# Fitting a helical minibinder to arsenate reductase

This site on a Chitinophagaceae arsenate reductase poses a problem of mixed chemistry: small and branched nonpolar side chains lie among acidic and basic ones, across helices and a loop. A partner has to cover the greasy parts while accommodating the charges. Everything below was computed, with both structures and outcomes coming from prediction rather than an assay.

Target sequence: MITIYGIKNCDTMQKALKWLDARGTEYVFHNYKESGIDKATITEWLKQLPLDKVVNLRSTTYKELTAEEKAGVTDKTKAIALMMKHNSLIKRPLWDFGNGKFYLGWNEKELSELI

Starting 70-residue binder: SRFLRRIYKENAQYFTPKERRLIIETINKVDELEEQYKKGEAEASQIEFYVEVFYALVETAIERYKKENQ

Folding the sequences together gives this model.
């Protein structure tokens, strides 16, 4: 079972969801605005995905952080806490294929080969 | 890196001791990553990440200074 994480009001998210629907692929959408995200889940992602790829420095949320918080995204423990508190700091979509492997972003060709 | 230290020095008048510490630590990490990159032990995206954090910290400090001194 695929789980796709993100927020619904994002053009890339809508594209990914429409693509899954068109393929008839079974999935669960984890909407951060409804459920948040726990520490254990982010910790598992960071075992495979480097922190610099997961953290969204271009977000309005990041721009509104304090200096200490902005610097803190470079520390794994602090970054996890910030992403739990501010889910928009997490780049989207994030894919859990249900087999222990994760993928970040949108690339139709690569995703076709992984599903 | 030499370029980031130049930007630091040009704006240092705006920084508190705490802000200086955060910014210098970020510059030092960029230097470490640049050396690792030369050895094939780091990716360019890691360097770019810390450079973006550097600029965000400098901008935050300048904005704080201007608000407090208007």
């Amino acid at each position: 079972m695929i789980t796709i994480y993100g927020i619904k009001n994002c053009d890339t998210m809508q594209k990914a969801l429409k693509w899954l629907d068109a393929r008839g692929t079974e999935y669960v959408f984890h909407n951060y605005k409804e459920s948040g995200i726990d520490k254990a889940t982010i910790t598992e992602w960071l075992k495979q995905l480097p922190l610099d790829k997961v953290v969204n420095l271009r977000s309005t949320t990041y721009k509104e952080l304090t200096a200490e918080e902005k610097a803190g995204v470079t520390d794994k423990t602090k970054a996890i806490a910030l992403m739990m508190k501010h889910n928009s700091l997490i780049k989207r979509p994030l894919w859990d294929f249900g087999n222990g492997k994760f993928y970040l972003g949108w690339n139709e060709k690569e995703l076709s080969e992984l599903i | 890196s030499r370029f980031l230290r130049r930007i630091y020095k040009e704006n240092a008048q705006y920084f508190t001791p705490k802000e200086r510490r955060l910014i210098i630590e970020t510059i030092n990490k960029v230097d470490e990553l640049e050396e690792q990159y030369k050895k094939g032990e780091a990716e360019a995206s890691q360097i770019e990440f810390y450079v973006e954090v550097f600029y965000a910290l400098v901008e935050t400090a300048i904005e704080r200074y201007k608000k407090e001194n208007q």

Each candidate was built on the best design so far, the incumbent, and compared with it. Changes were always to the binder, and residues of the enzyme are marked as the target's.

## Candidate 1

Asparagine went in place of Tyr50 and valine in place of Glu52, both on helix 3. Tyr50 had rested on target Thr74, while Glu52 had touched target Leu57 and formed a salt bridge with target Arg58. The variant behaved as a compromised binder in the prediction, with no reliable pose. Losing the ring, the charge pair or both could explain that.

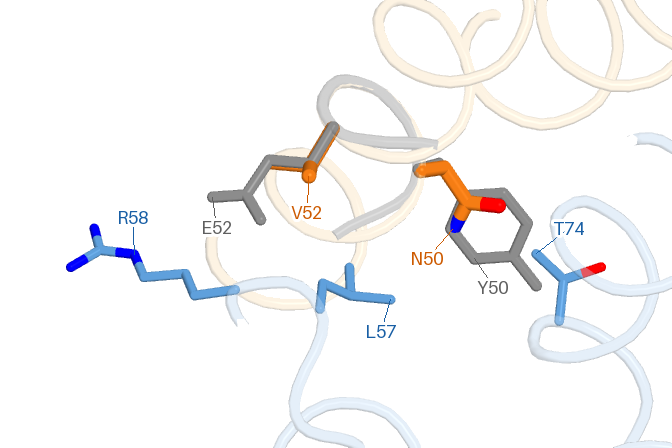
Valine at 52 and asparagine at 50 near target Leu57, Arg58 and Thr74, with old side chains gray, new ones orange and target residues blue. Dashes in these pictures mark polar contacts in a single prediction; the description keeps to bonds found in a majority of the models.

## Candidate 2

Helix 3 took arginine in place of Ser45, which had hydrogen-bonded to target Asp52, and leucine in place of Val53, which had met target Leu57 and Thr74. Given these changes, the variant was expected to fall short of the incumbent. Its placement was uncertain, and either larger side chain may have crowded the interface.

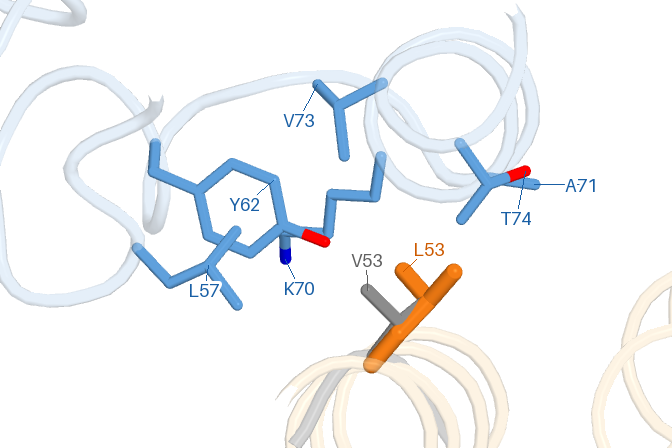
Leucine at 53, laid onto the earlier design's pose, among target Leu57, Tyr62, Lys70, Ala71, Val73 and Thr74.

## Candidate 3

Arginine went in place of Lys9 on helix 1 and histidine in place of Asn69 on helix 3, neither original having steady target contact. With these in place, the target was predicted to be engaged better, and this became the incumbent. The new residues also stayed off the target, leaving the gain unexplained.

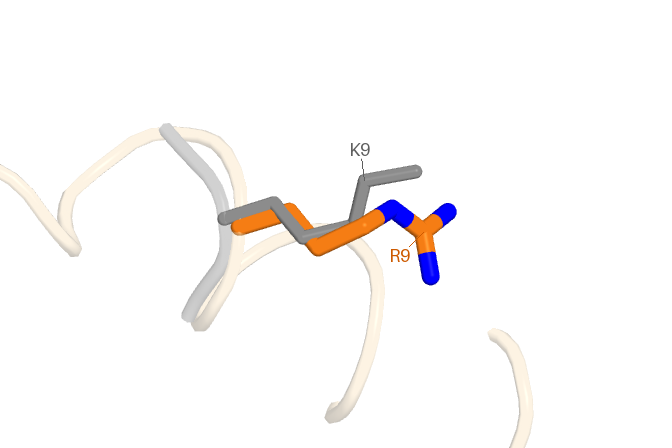
Arginine at 9, with no target residue close enough to draw.

## Candidate 4

This had asparagine in place of loop residue Thr16 and, on helix 2, glutamate in place of both Lys18 and Asn28. Only Lys18 had held the target, through packing and a salt bridge with its Glu68. When these were introduced, predicted binding improved, and all three were kept. Oddly, Glu18 now put like charge near target Glu68, while the other two made no steady contact. The salt bridge was apparently dispensable here, but the contacts did not account for the gain.

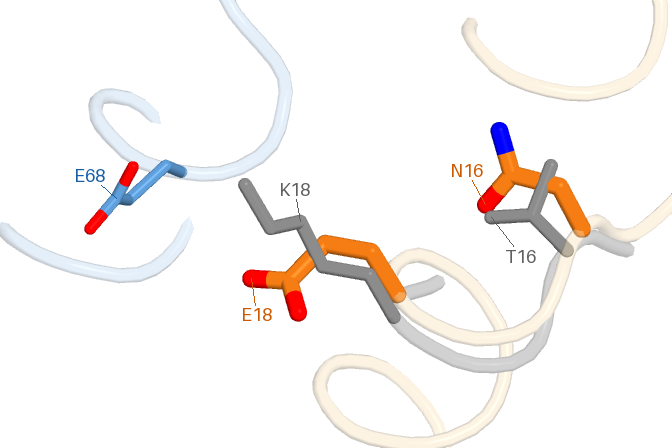
Glutamate at 18 and asparagine at 16, shown with target Glu68.

## Candidate 5

Arginine went in place of Lys29, a helix 2 residue without steady contact, and histidine in place of Tyr50, which in the incumbent lay against target Thr74 and hydrogen-bonded to its backbone. The variant behaved as an improved binder in the model and took over as incumbent. His50 kept the packing without the hydrogen bond, and Arg29 grazed the same threonine. A smaller ring may have sufficed, though neither change could be credited alone.

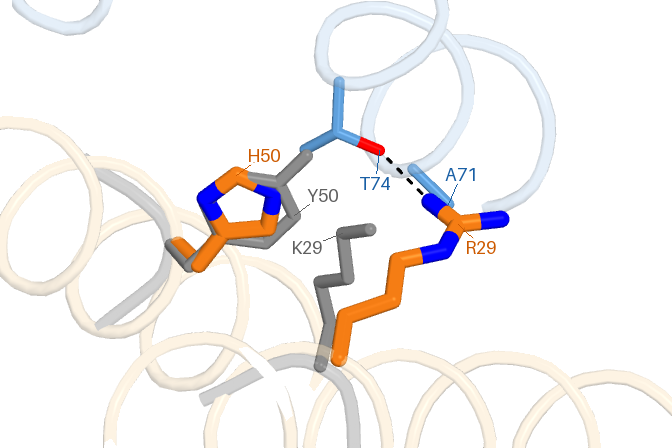
Histidine at 50 and arginine at 29 beside target Ala71 and Thr74.

## Candidate 6

Helix 2 took isoleucine in place of Val30, which had no lasting target contact. Given this change, the variant was expected to roughly equal the incumbent, which stayed. Ile30 was also off the interface, where an extra methyl group presumably mattered little.

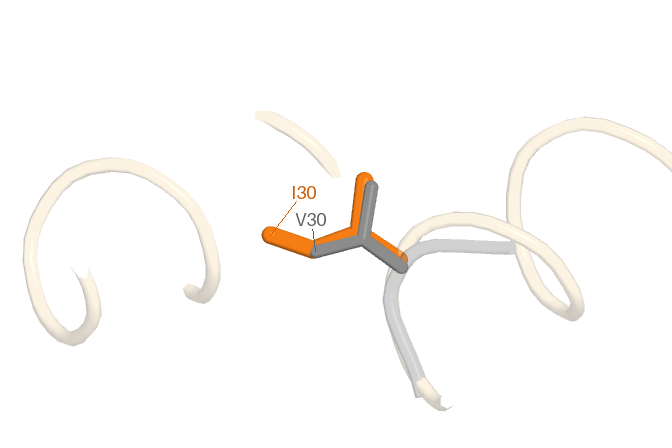
Isoleucine at 30, with no target residue within drawing range.

## Candidate 7

Asparagine went in place of Glu18, the neighbor of target Glu68, and serine in place of Phe49. That helix 3 ring had spanned target Asp52, Val55, Leu57, Val73 and Thr74. With both in place, modelled engagement was far worse, and no dependable pose emerged. Serine could hardly cover so much nonpolar surface, but the change at 18 may also have contributed.

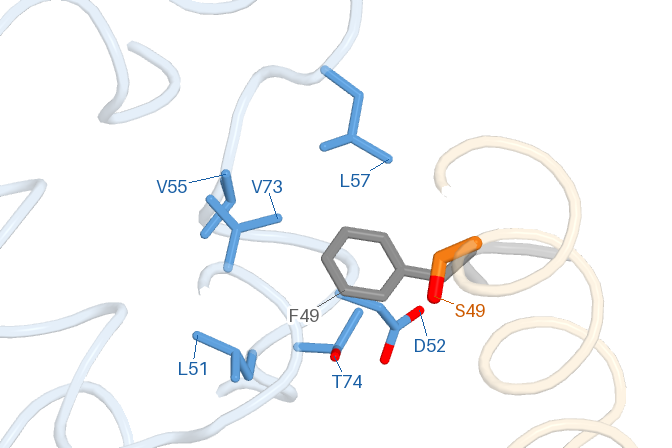
Serine at 49 facing target Leu51, Asp52, Val55, Leu57, Val73 and Thr74.

## Candidate 8

This combined asparagine in place of Glu18, leucine in place of Phe49 and methionine in place of Glu52. The originals had faced target Glu68, the patch around target Val55, and target Leu57 and Arg58, respectively. When they were replaced, predicted binding declined sharply.

Asn18 only brushed target Glu68, Leu49 reached target Leu51 but lost Val55 and Val73, and Met52 kept target Leu57 without the salt bridge. Binder Leu22 and Val53 also lost some packing, and binder Glu48 came near the like-charged target Asp52, suggesting that the whole fit had shifted.

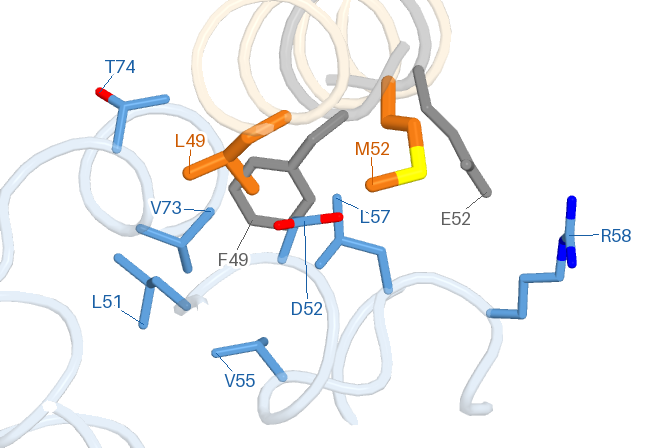
Leucine at 49 and methionine at 52, with target residues including Val55, Leu57, Arg58 and Val73.

## Candidate 9

Valine went in place of Glu18, near target Glu68, and asparagine in place of Glu52, the partner of target Arg58 and Leu57. The variant behaved as a severely compromised binder in the prediction. Val18 scarcely reached target Glu68, and the short, neutral Asn52 just grazed target Leu57. The missing salt bridge was a plausible cost, though not separable from the change at 18.

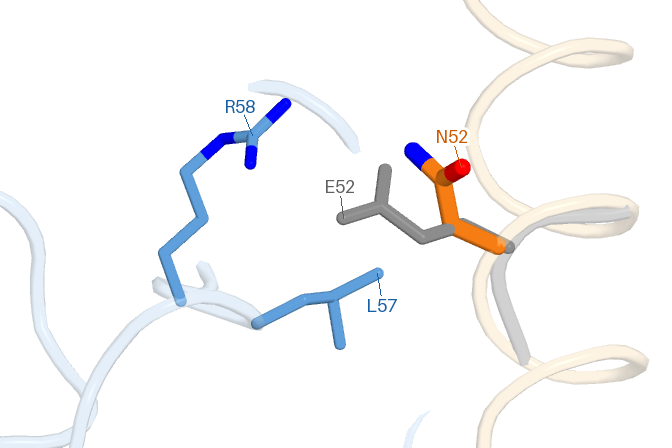
Asparagine at 52 beside target Leu57 and Arg58.

## Candidate 10

Helix 2 took tyrosine in place of Leu22, which had lain against target Ala67, Glu68 and Ala71. Given tyrosine, the variant was expected to bind less well than the incumbent. Its partners were unchanged, so the cause may have been shape: alanines make a shallow helical surface that leucine might fit more closely than a rigid ring.

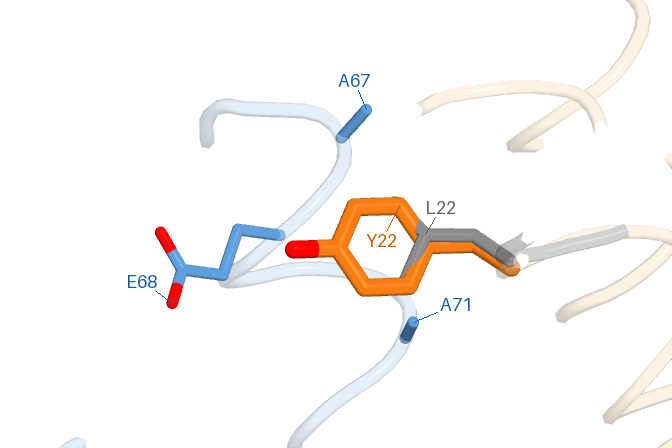
Tyrosine at 22 against target Ala67, Glu68 and Ala71.

## Candidate 11

Tryptophan went in place of Phe49, the ring covering target Asp52, Val55, Leu57, Val73 and Thr74. With it in place, the target was predicted to be engaged worse. Trp49 kept those partners, added target Leu51 and hydrogen-bonded to the backbone of target Asp52. However, binder Ser45 lost its own bond to that aspartate, so the larger ring may have disturbed its neighbors.

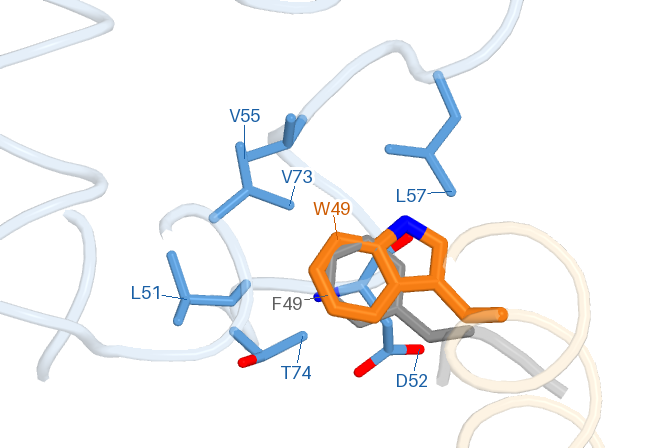
Tryptophan at 49 among target Leu51, Asp52, Val55, Leu57, Val73 and Thr74.

## Candidate 12

Aspartate went in place of Val53, which had packed against target Leu57 and Thr74. When it was introduced, computed binding fell steeply, and the model could not place the binder with confidence. Pressing a carboxylate against nonpolar surface strips away its water with little in return, which was the likely penalty.

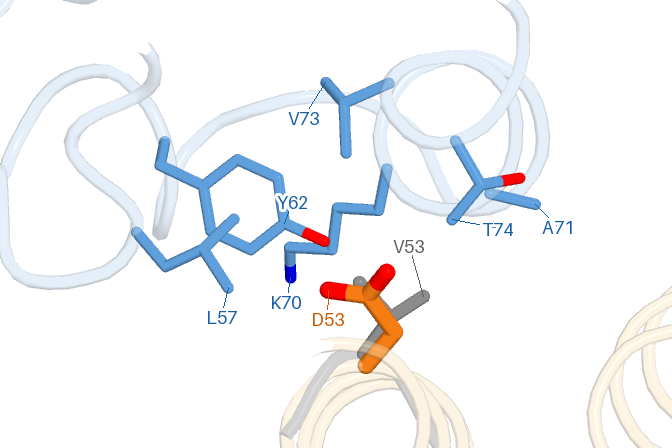
Aspartate at 53, laid onto the earlier design's pose, near target Leu57, Tyr62, Lys70, Ala71, Val73 and Thr74.

## Candidate 13

The sole change was valine in place of Glu18, the acid close to target Glu68. The variant behaved as a much poorer binder in the model. Val18 made only marginal contact with that target residue, and removing an apparent repulsion should have helped, so the contacts offered no explanation. This change alone could have accounted for the loss in candidate 9.

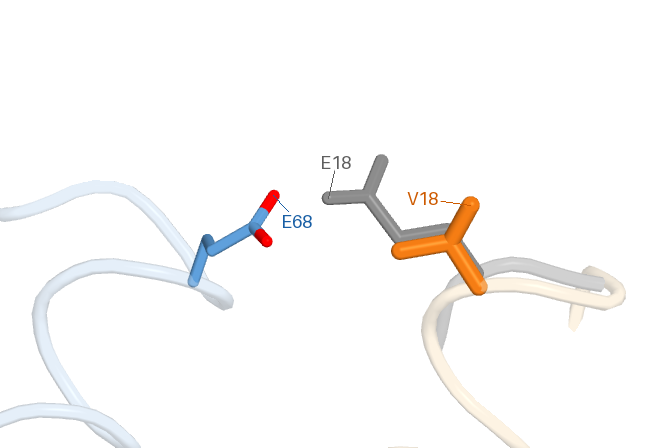
Valine at 18 near target Glu68.

## Candidate 14

This had glutamate in place of Leu22, methionine in place of Phe49 and serine in place of Val53. Together the originals had covered the target's Ala67 and Ala71, Val55 and Val73, and Leu57 and Thr74. Given all three, the variant was expected to fall far short of the incumbent. No trustworthy pose remained, probably because so much nonpolar packing was altered at once.

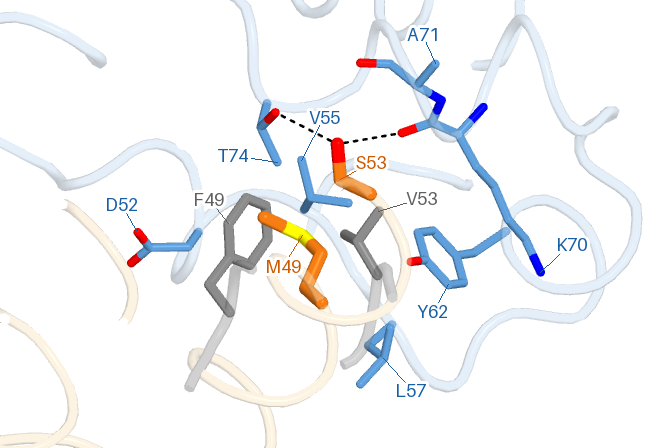
Methionine at 49 and serine at 53, with target residues including Val55, Leu57, Tyr62 and Thr74.

## Candidate 15

Tryptophan went in place of Leu22, which had touched target Ala67, Glu68 and Ala71, and isoleucine in place of His50, which had touched target Thr74. With these in place, predicted engagement was worse. Both kept their partners, while binder Glu18 no longer sat near target Glu68. Bulk at 22 may again have interfered, but isoleucine could have shared the blame.

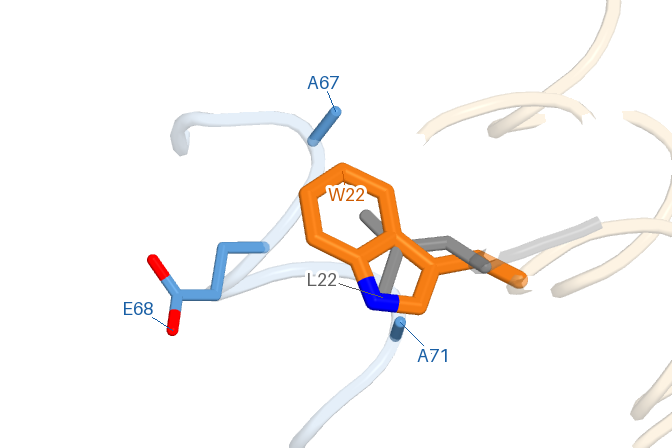
Tryptophan at 22 against target Ala67, Glu68 and Ala71.

## Candidate 16

Aspartate went in place of Glu18, leucine in place of Phe49 and glutamine in place of Glu52, whose respective target neighbors had included Glu68, Val55 and Arg58. When these were introduced, modelled binding declined greatly. Asp18 made no steady contact, Leu49 missed target Val55 and Val73, and Gln52 skimmed target Leu57 with no salt bridge. Binder Leu22 and Val53 again lost packing, pointing to a generally looser interface with no single identifiable cause.

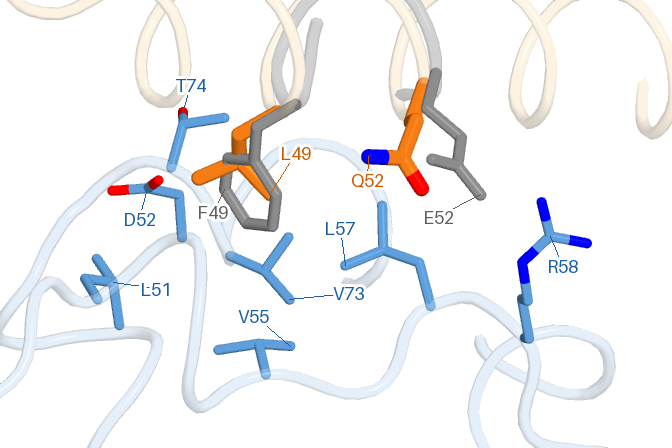
Leucine at 49 and glutamine at 52, with target residues including Val55, Leu57, Arg58 and Val73.

## Candidate 17

Helix 1 took lysine in place of Gln13, which had no steady hold on the target. The variant behaved as an improved binder in the prediction and became the incumbent. Lys13 had no steady contact either, so any benefit was presumably indirect.

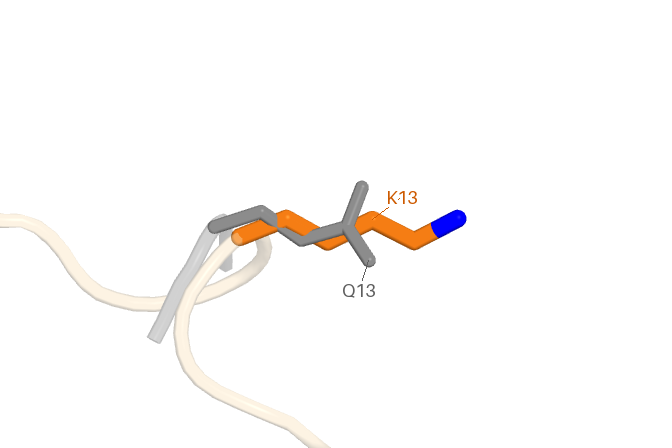
Lysine at 13, with no target residue near enough to show.

## Candidate 18

Phenylalanine went in place of Leu22, on target Ala67, Glu68 and Ala71, and leucine in place of Val53, on target Leu57 and Thr74. Given this pair, the variant was expected to bind far more weakly than the incumbent.

Phe22 kept the same partners, while Leu53 only grazed a wider area. Binder Thr60 gained packing on target Ala67, but binder Phe49 and His50 left target Thr74, and Ser45 lost its hydrogen bond. The added bulk may have propped the surfaces apart.

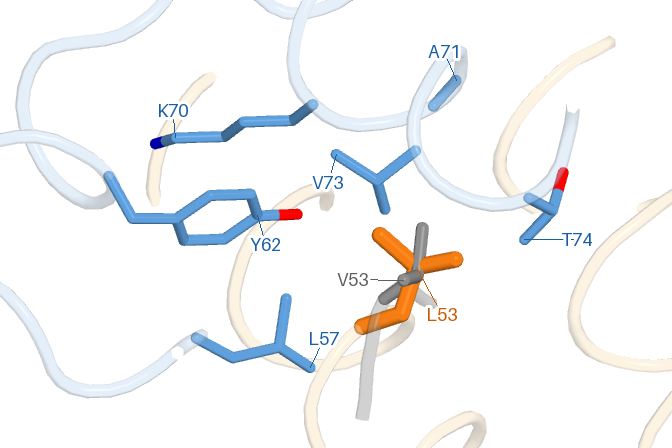
Leucine at 53 among target Leu57, Tyr62, Lys70, Ala71, Val73 and Thr74.

## The resulting design

Candidate 17 was the best overall, carrying the changes from candidates 3, 4 and 5 along with Lys13. It had a confidently modelled interface and was predicted to bind far better than the start.

Final sequence: SRFLRRIYRENAKYFNPEERRLIIETIERVDELEEQYKKGEAEASQIEFHVEVFYALVETAIERYKKEHQ

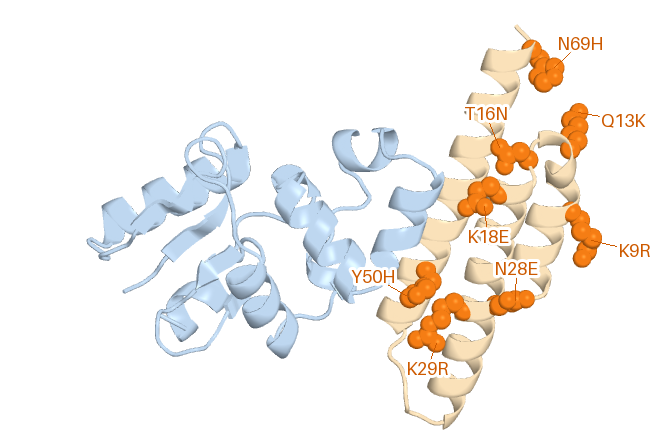
The final complex, with the target pale blue, the binder pale orange and side chains that differ from the start as orange spheres.

## What this target wanted

The predictions favored a closely sized nonpolar core: binder Phe49 over target Val55, Leu57 and Val73, Val53 against target Leu57 and Thr74, and Leu22 on target Ala67 and Ala71. Binder Ala56 on target Tyr62 and binder Leu57 on the two alanines completed the packing, though neither was varied.

Around that core, the favored design had His50 on target Thr74, hydrogen bonds from Ser45 to target Asp52 and from Thr60 to target Lys70, and Glu52 paired with target Arg58. Every candidate that replaced Glu52 fared worse, but always alongside other changes. Glutamate at 18 was clearly preferred to valine, despite the nearby target acid.

The predictions argued against aromatic bulk at 22, tryptophan at 49 and aspartate at 53. With less certainty, since the evidence came from combined changes, they also disfavored smaller residues at 49 and leucine at 53. Every gain left the core intact and involved polar positions at or beyond the interface's edge.